The starting design was a 71-residue minibinder of three helices joined by loops, and its target was a RidA family protein. Modelling found no reliable way to seat it on that target, so none of its residues had contacts that could be trusted. All structures and binding effects described here were computed, not measured in a laboratory.

Target sequence: MEISTINIGSTVAAYSHATVVNGLIFTSGCTPHDPETGLVRGEGIREQTRYSIELLEQILAKAGSDLGHVLQVQVFLDDIDNDYADFNDVYQSMFPSPYPPRATVGAHLPGYKIEMTVRAAVA

Starting binder sequence: SPDDRFAAFDRLDDEVLLMFLFDFLSVVESIASGGDDDGYDFYIDPKDLEQFYAAMEYIAEIILERRERAR

Backbone model:
């Protein structure tokens, strides 16, 4: 059994963006942080959702997968009461139907609005 | 197509399928215990909850079919 890792941008972080084993992909938290600069991209929840999903797309592509092979999504929102609807609108525009199982919970996120972890299968 | 939404599960072995089934059950149980415990701000869209149940049902059917063919 071989375990491989996926990284986008700088490689000096204490974590990988994903691990791949037996055709399964386990991502770290996908956030709106620019993987090169570490700065948050996007001022509102709509832009931050888009950037986070774009990072996820890059990770999945490097692992030989795509959003159509996502098996499970965990979403964390810093302000779930006010941001859920706008987050969900962008999410539904970017993920292909049919949608994977997703849980969305409120959690404190220092300086950004959204984080997602994903489990996927290699295409 | 709704029939194809879980197709990626079809090629996973039983141990991995059971892992997902257990994880999905844990998520559903966390939601059922509510946001008035330590799980602040729990929010569930009914369509998201339906997807968890649909995925669990799909996985259970795969495992049962595989076990019947192996008997």
């Amino acid at each position: 059994m071989e375990i491989s890792t996926i990284n986008i941008g700088s490689t000096v972080a204490a974590y990988s963006h994903a691990t791949v084993v037996n055709g399964l992909i386990f991502t770290s938290g996908c956030t709106p942080h620019d993987p090169e600069t570490g700065l948050v991209r996007g001022e509102g929840i709509r832009e931050q959702t888009r950037y986070s999903i774009e990072l996820l797309e890059q990770i999945l592509a490097k692992a030989g997968s795509d959003l159509g092979h996502v098996l499970q999504v965990q979403v964390f929102l810093d302000d779930i009461d006010n941001d859920y609807a706008d987050f969900n609108d962008v999410y539904q525009s970017m993920f292909p139907s049919p949608y994977p199982p997703r849980a969305t919970v409120g959690a404190h996120l220092p300086g950004y609005k959204i984080e997602m972890t994903v489990r996927a299968a290699v295409a | 197509s709704p029939d194809d939404r879980f197709a990626a599960f079809d090629r996973l072995d039983d141990e991995v399928l059971l892992m997902f089934l257990f994880d999905f059950l844990s998520v559903v149980e966390s939601i059922a215990s509510g946001g008035d415990d330590d799980g602040y701000d729990f929010y569930i869209d009914p369509k998201d909850l339906e997807q968890f149940y649909a995925a669990m049902e799909y996985i259970a059917e795969i495992i049962l079919e595989r076990r019947e063919r192996a008997r």

Each mutant was made from the best design so far, and mutations were always in the binder. The first combined L12->S, in the loop after helix 1, with Q51->I in helix 3. This variant was predicted to engage the target less strongly than the starting design did. It had no reliable placement either, so contacts could not explain the loss.

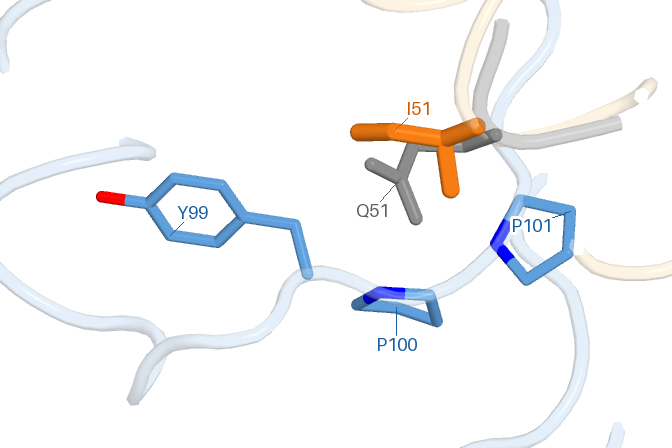
Q51->I beside target Y99, P100 and P101, with the old side chain in gray, the new one in orange and target residues in blue. In every panel, a dashed line is a polar contact in that particular model; some don't hold up in repeat predictions, and the text doesn't count them.

The next mutant made two conservative changes, R11->K in helix 1 and F42->Y in the loop between helices 2 and 3. Carrying them, the binder formed a modelled interaction that roughly matched that of the starting design. Its position remained uncertain, and neither mutation was kept.

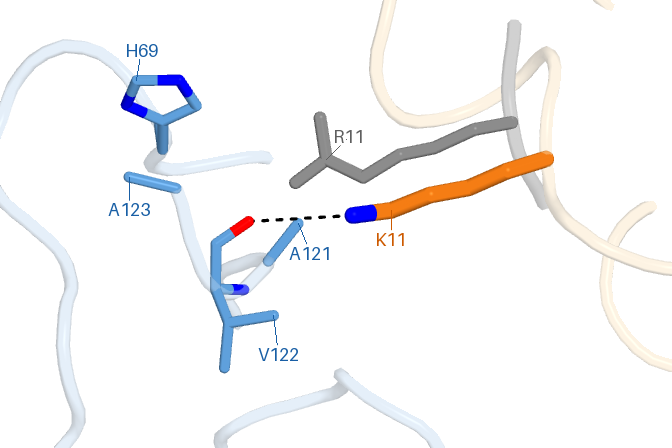
R11->K beside target H69, A121, V122 and A123.

Y43->I in that second loop and F52->A in helix 3 each removed an aromatic ring. With both, the binder was expected to grip the target worse. No dependable structure showed which mutation was responsible.

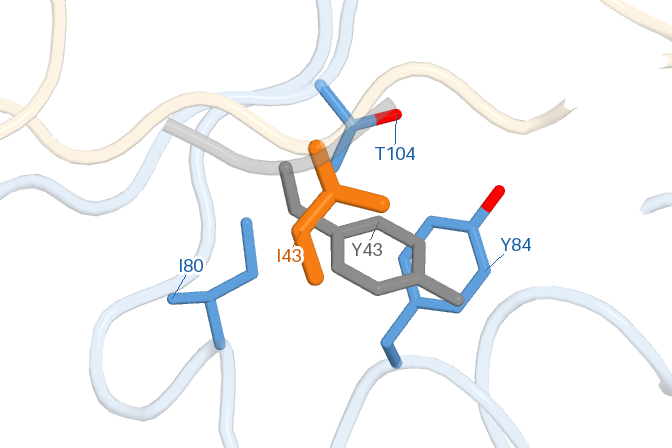
Y43->I beside target I80, Y84 and T104.

L12->A shortened a loop side chain, while F20->Y added a hydroxyl to a ring in helix 2. The pair made the binder bind worse in the prediction. Both mutants with a smaller residue at position 12 had now lost ground, a hint that bulk mattered there, although neither had changed that position alone.

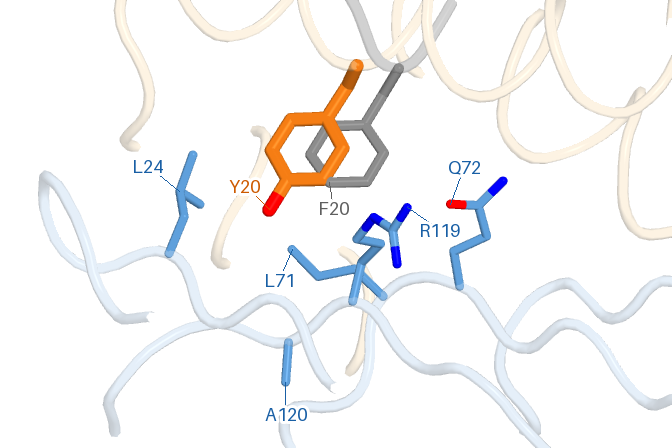
F20->Y beside target L24, L71, Q72 and R119.

R5->Q and F9->L in helix 1 came with A55->E in helix 3, removing a positive charge and a ring and adding a negative charge. The variant was computed to engage the target less strongly than the starting design did. It too lacked a settled position, leaving the cause open.

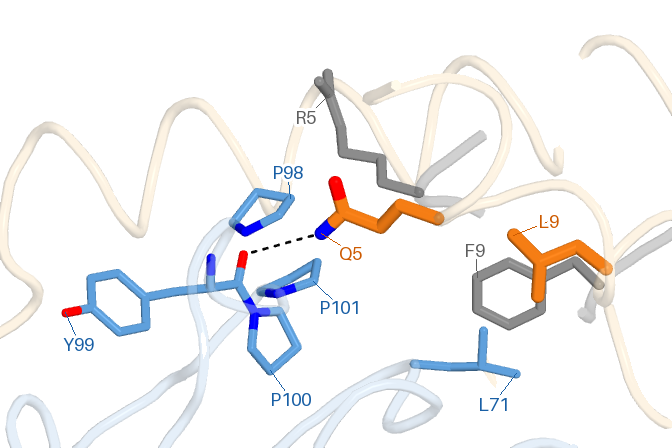
R5->Q and F9->L near target L71 and P98 to P101, with the old binder laid onto the new pose.

F52->A was then made alone. With this ring cut back to a methyl group, the binder formed a weaker predicted interaction than the starting design. Here the loss belonged to one mutation, though there were still no trustworthy contacts to explain it.

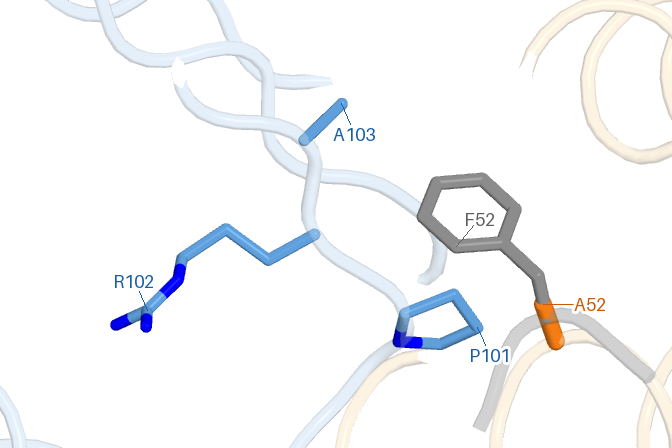
F52->A beside target P101, R102 and A103.

Again on the starting design, A8->L enlarged a side chain in helix 1, and I44->M put a more flexible one in the second loop. With these, the binder was predicted to grip the target better, and it became the best design so far. It also took up a defined position, in which L8 packed against target H69 and L71 while M44 made no lasting contact. Leucine plausibly reached a surface that alanine was too short to cover, but the two mutations were not tested separately.

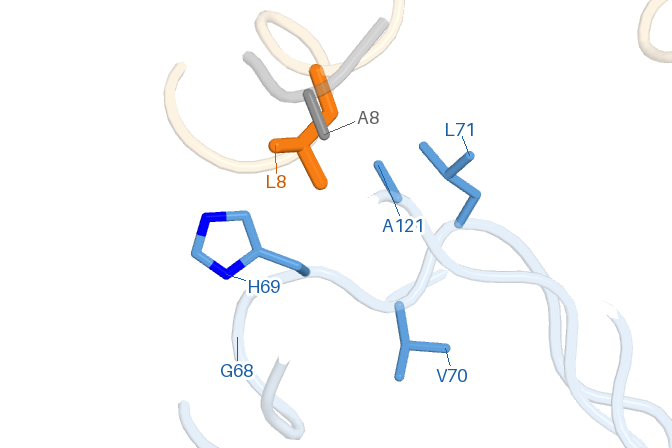
A8->L beside target G68, H69, V70, L71 and A121.

The next mutant combined L12->F, V28->L and Y43->I. Binder L12 had only grazed target L24 and L71, and V28 in helix 2 had no steady partner. Binder Y43 had packed against target I80 and Y84, with a backbone hydrogen bond to target T104. The three mutations improved computed binding and were carried forward. F12 lay against target L24, L71 and A121, I43 kept the tyrosine's contacts, and L28 stayed out of the interface. Binder F20 also replaced V16 against target L24. Better coverage of this hydrophobic patch by the larger ring was the likeliest reason, in keeping with the earlier losses with serine and alanine at position 12.

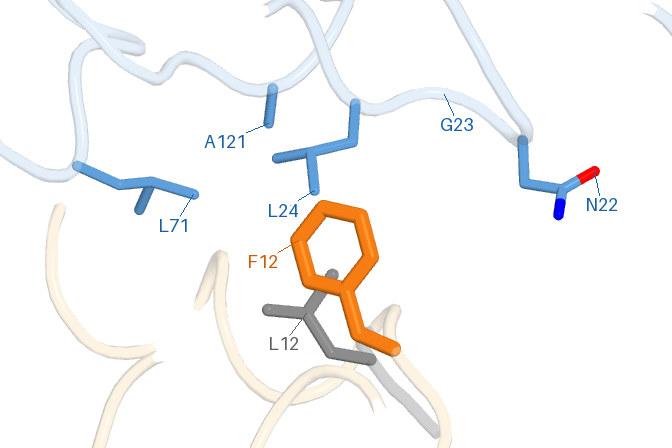
L12->F beside target N22, G23, L24, L71 and A121.

F52->A was next paired with R66->N, both in helix 3. F52 had rested on target P101 and R102, whereas R66 had no regular contact with the target. The variant was predicted to engage the target less strongly than the best design so far did, and was dropped. A52 only brushed target P101. Lost packing may have contributed, as may asparagine's poor fit in helices.

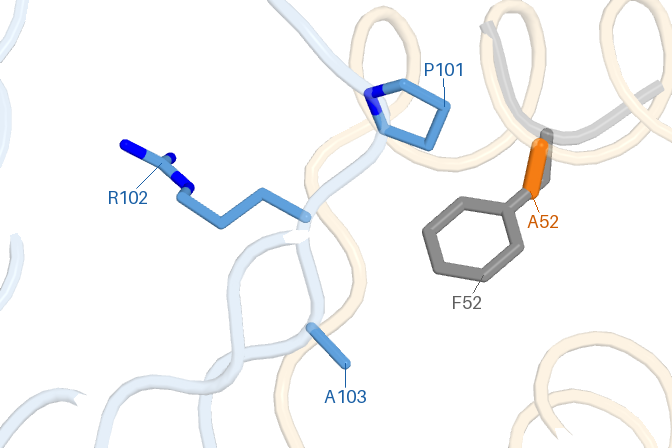
F52->A near target P101, R102 and A103.

D14->T in helix 2 and K47->N in helix 3 removed two charges, neither in steady contact with the target. Carrying them, the binder formed a weaker modelled interaction than the best design so far. The new residues found no partners either. Elsewhere, binder A55 gained packing against target P101, but binder R5 lost hydrogen bonds to the backbone of target L67, V70 and P96. The effect was presumably indirect, perhaps through a shift in the helices.

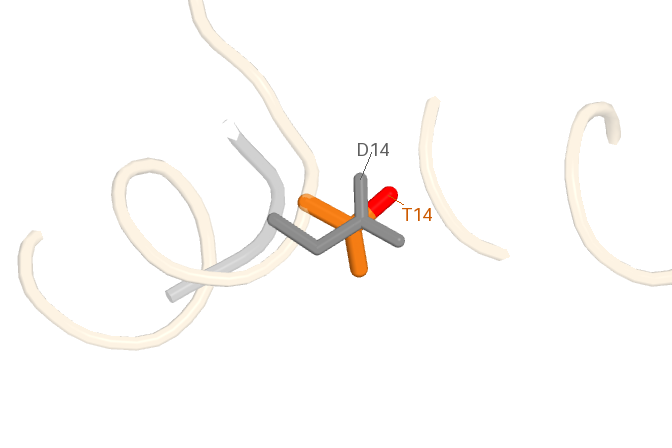
D14->T, with no target residue close enough to be drawn.

P46->D and Q51->A both lay in helix 3, where P46 had no stable target contact and Q51 only skimmed target Y99 and P101. With them, the binder was expected to grip the target better, and both were kept. A51 packed against target P101, while D46 stayed clear of the target. Binder D45 gained a salt bridge to target R102, and binder P2 met target P98. A small side chain at position 51 may have let the helix sit closer, or removing the proline may have freed the neighbouring D45 to find its partner.

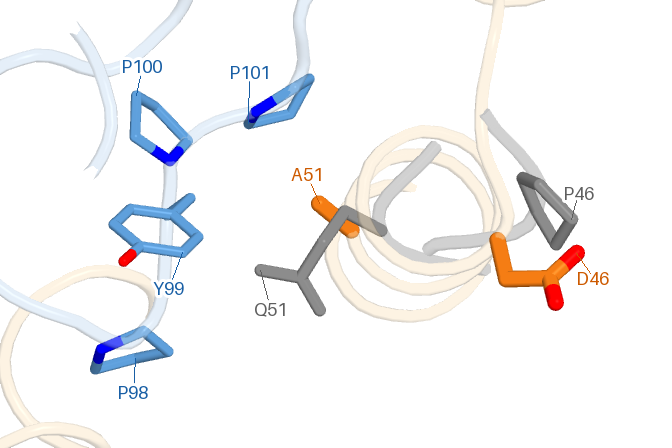
Q51->A and P46->D, shown with target P98, Y99, P100 and P101.

R5->M was then combined with A51->F. Binder R5 had hydrogen-bonded to the backbone of target L67, V70, P96 and P98 and packed against target G68, Y99 and P100, while A51 had sat on target P101. These mutations made predicted binding far worse, and the binder no longer had a reliable placement. Methionine could not supply arginine's hydrogen bonds, and phenylalanine may have been too large for the space alanine had occupied. This mutant could not separate the two explanations.

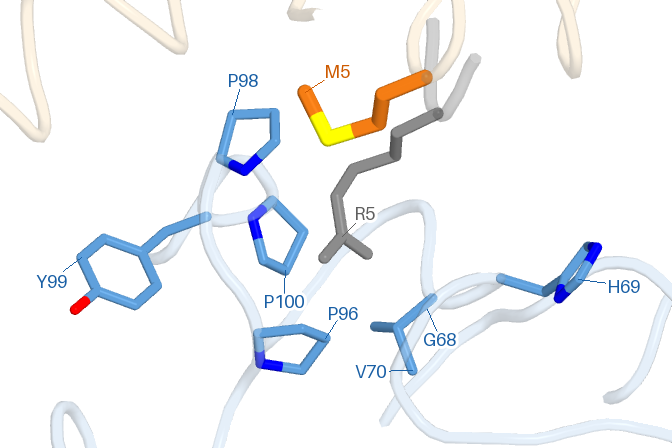
R5->M beside target G68 to V70, P96 and P98 to P100.

F52->A was made alone in the best design so far, where F52 still lay against target P101 and R102. This variant was computed to engage the target more strongly, and it was carried forward. A52 itself hardly reached target P101, but new packing appeared between binder F6 and target P101, binder F12 and target G23, and binder A51 and target P100. Binder D41 moved away from the like charge of target D81, while losing its backbone hydrogen bond to target G106. The same mutation had hurt the starting design, so its value depended on its surroundings. Perhaps removing the ring let the binder settle favorably once D46 and A51 were present.

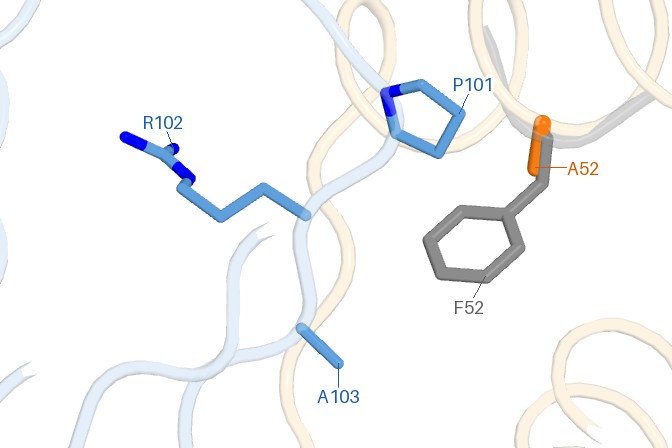
F52->A, shown with target P101, R102 and A103.

R5->L came with V27->D in helix 2. R5 still held its hydrogen bonds to the target backbone and its packing nearby, while V27 lightly touched target A103. Carrying both mutations, the binder formed a stronger predicted interaction and became the best design so far. L5 packed against target L71, P98 and P100, and D27 against target A103. Binder M19 met target F26 and binder D41 regained its bond to target G106, although binder A51 left target P100. The arginine's hydrogen bonds were thus dispensable here, possibly because hydrophobic packing made up for them. That cast more suspicion on A51->F in the earlier pair with R5->M, without proving it responsible.

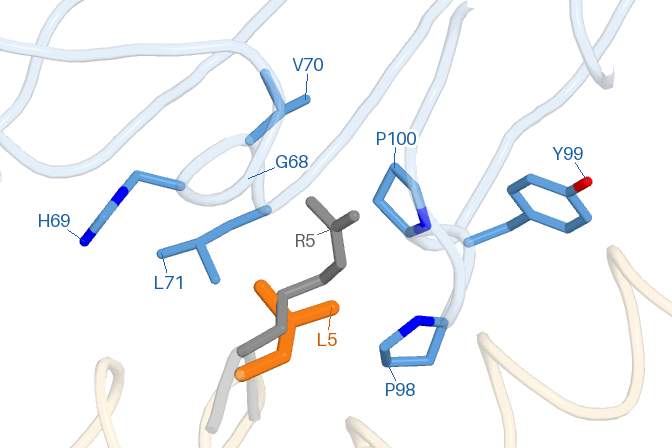
R5->L beside target G68 to L71 and P98 to P100.

R11->T replaced a helix 1 arginine that had hydrogen-bonded to the backbone of target V122. With this single mutation, the binder was predicted to grip the target far worse, and its position became uncertain. Threonine was probably too short to make that bond, and its branching close to the backbone may also have disturbed the helix.

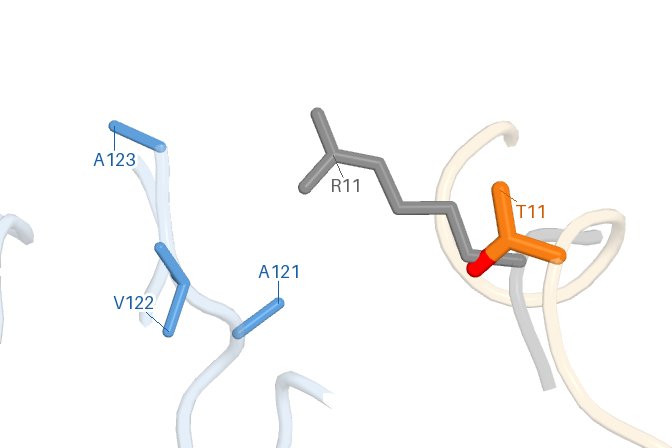
R11->T beside target A121, V122 and A123.

D41->Y and M44->W put aromatic rings into the second loop. D41 had made its backbone hydrogen bond to target G106, and M44 by now rested on target A103. The pair made the binder bind far worse in the model. Y41 lost the bond and only grazed target D81, and W44 held no steady contact. Packing was also lost between binder F12 and target L71, binder F20 and target Q72, and binder K47 and target Y99. Such scattered losses suggested that added bulk in the loop had displaced the binder as a whole.

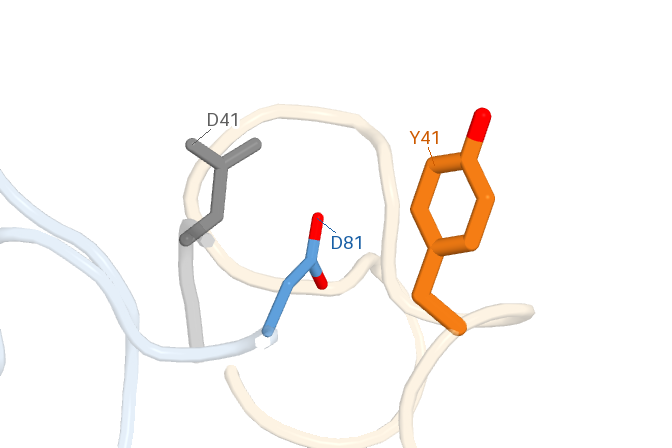
D41->Y near target D81, with the old binder laid onto the new pose.

G35->A and D41->L altered the same loop, where G35 had no regular target partner and D41 was bonded to target G106. This variant was predicted to engage the target about as strongly as the best design so far did, and was not kept. L41 preserved the hydrogen bond, A35 found no partner, and binder F12 lost contact with target L71. Because the bond ran between backbones, it apparently did not require an aspartate side chain.

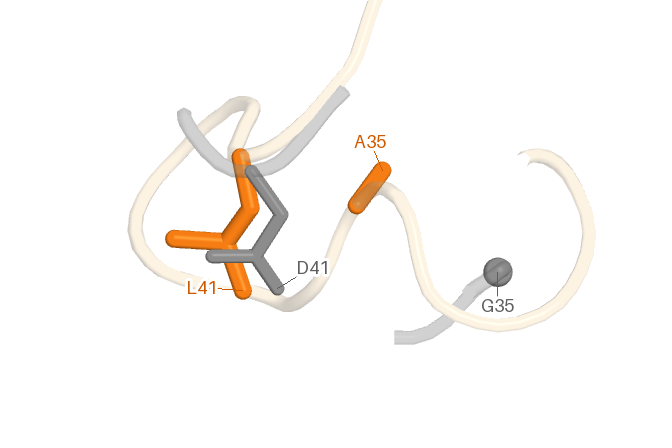
D41->L and G35->A, with no target residue close enough to be drawn.

The best design overall was therefore the one that had gained R5->L and V27->D, on top of A8->L, L12->F, V28->L, Y43->I, I44->M, P46->D, Q51->A and F52->A. It was predicted to bind far better than the starting design, through a confidently modelled interface.

Final binder sequence: SPDDLFALFDRFDDEVLLMFLFDFLSDLESIASGGDDDGYDFIMDDKDLEAAYAAMEYIAEIILERRERAR

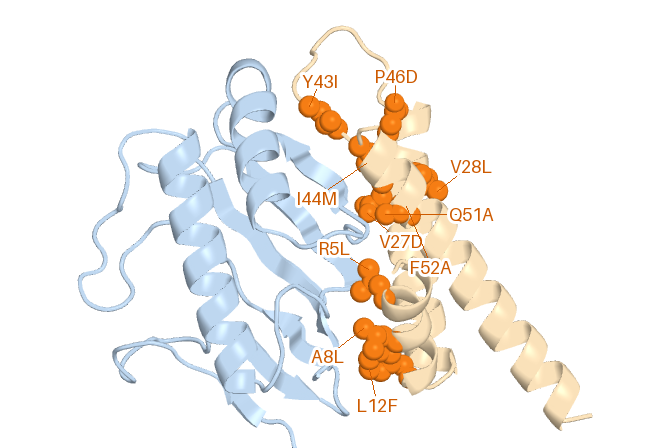
The whole final complex, with the target in pale blue, the binder in pale orange and the side chains that differ from the start as orange spheres.

Taken together, the predictions favored a binder that covered the hydrophobic surface around target L24 and L71 with substantial nonpolar side chains: leucine at binder positions 5 and 8, and phenylalanine at 9, 12 and 20. Beside target P101, they favored alanine at binder positions 51 and 52, the latter only after other mutations were in place. In the second loop, the favored arrangement had binder positions 41 and 43 bonded backbone to backbone with target G106 and T104. Nonpolar side chains at binder positions 42 to 44 covered target I80, Y84, A103 and V105.

Among polar contacts, the predictions favored a long, positively charged residue at binder position 11, where arginine reached the backbone of target V122. The final model also held salt bridges from binder D23 to target R119 and from binder D45 and D48 to target R102, though no mutation tested these directly. The changes to avoid were threonine at binder position 11, small residues at 12, a bulky residue at 51, and large rings at 41 and 44 together. Only the first of those warnings rested on a mutation made alone; the others were inferred from combinations.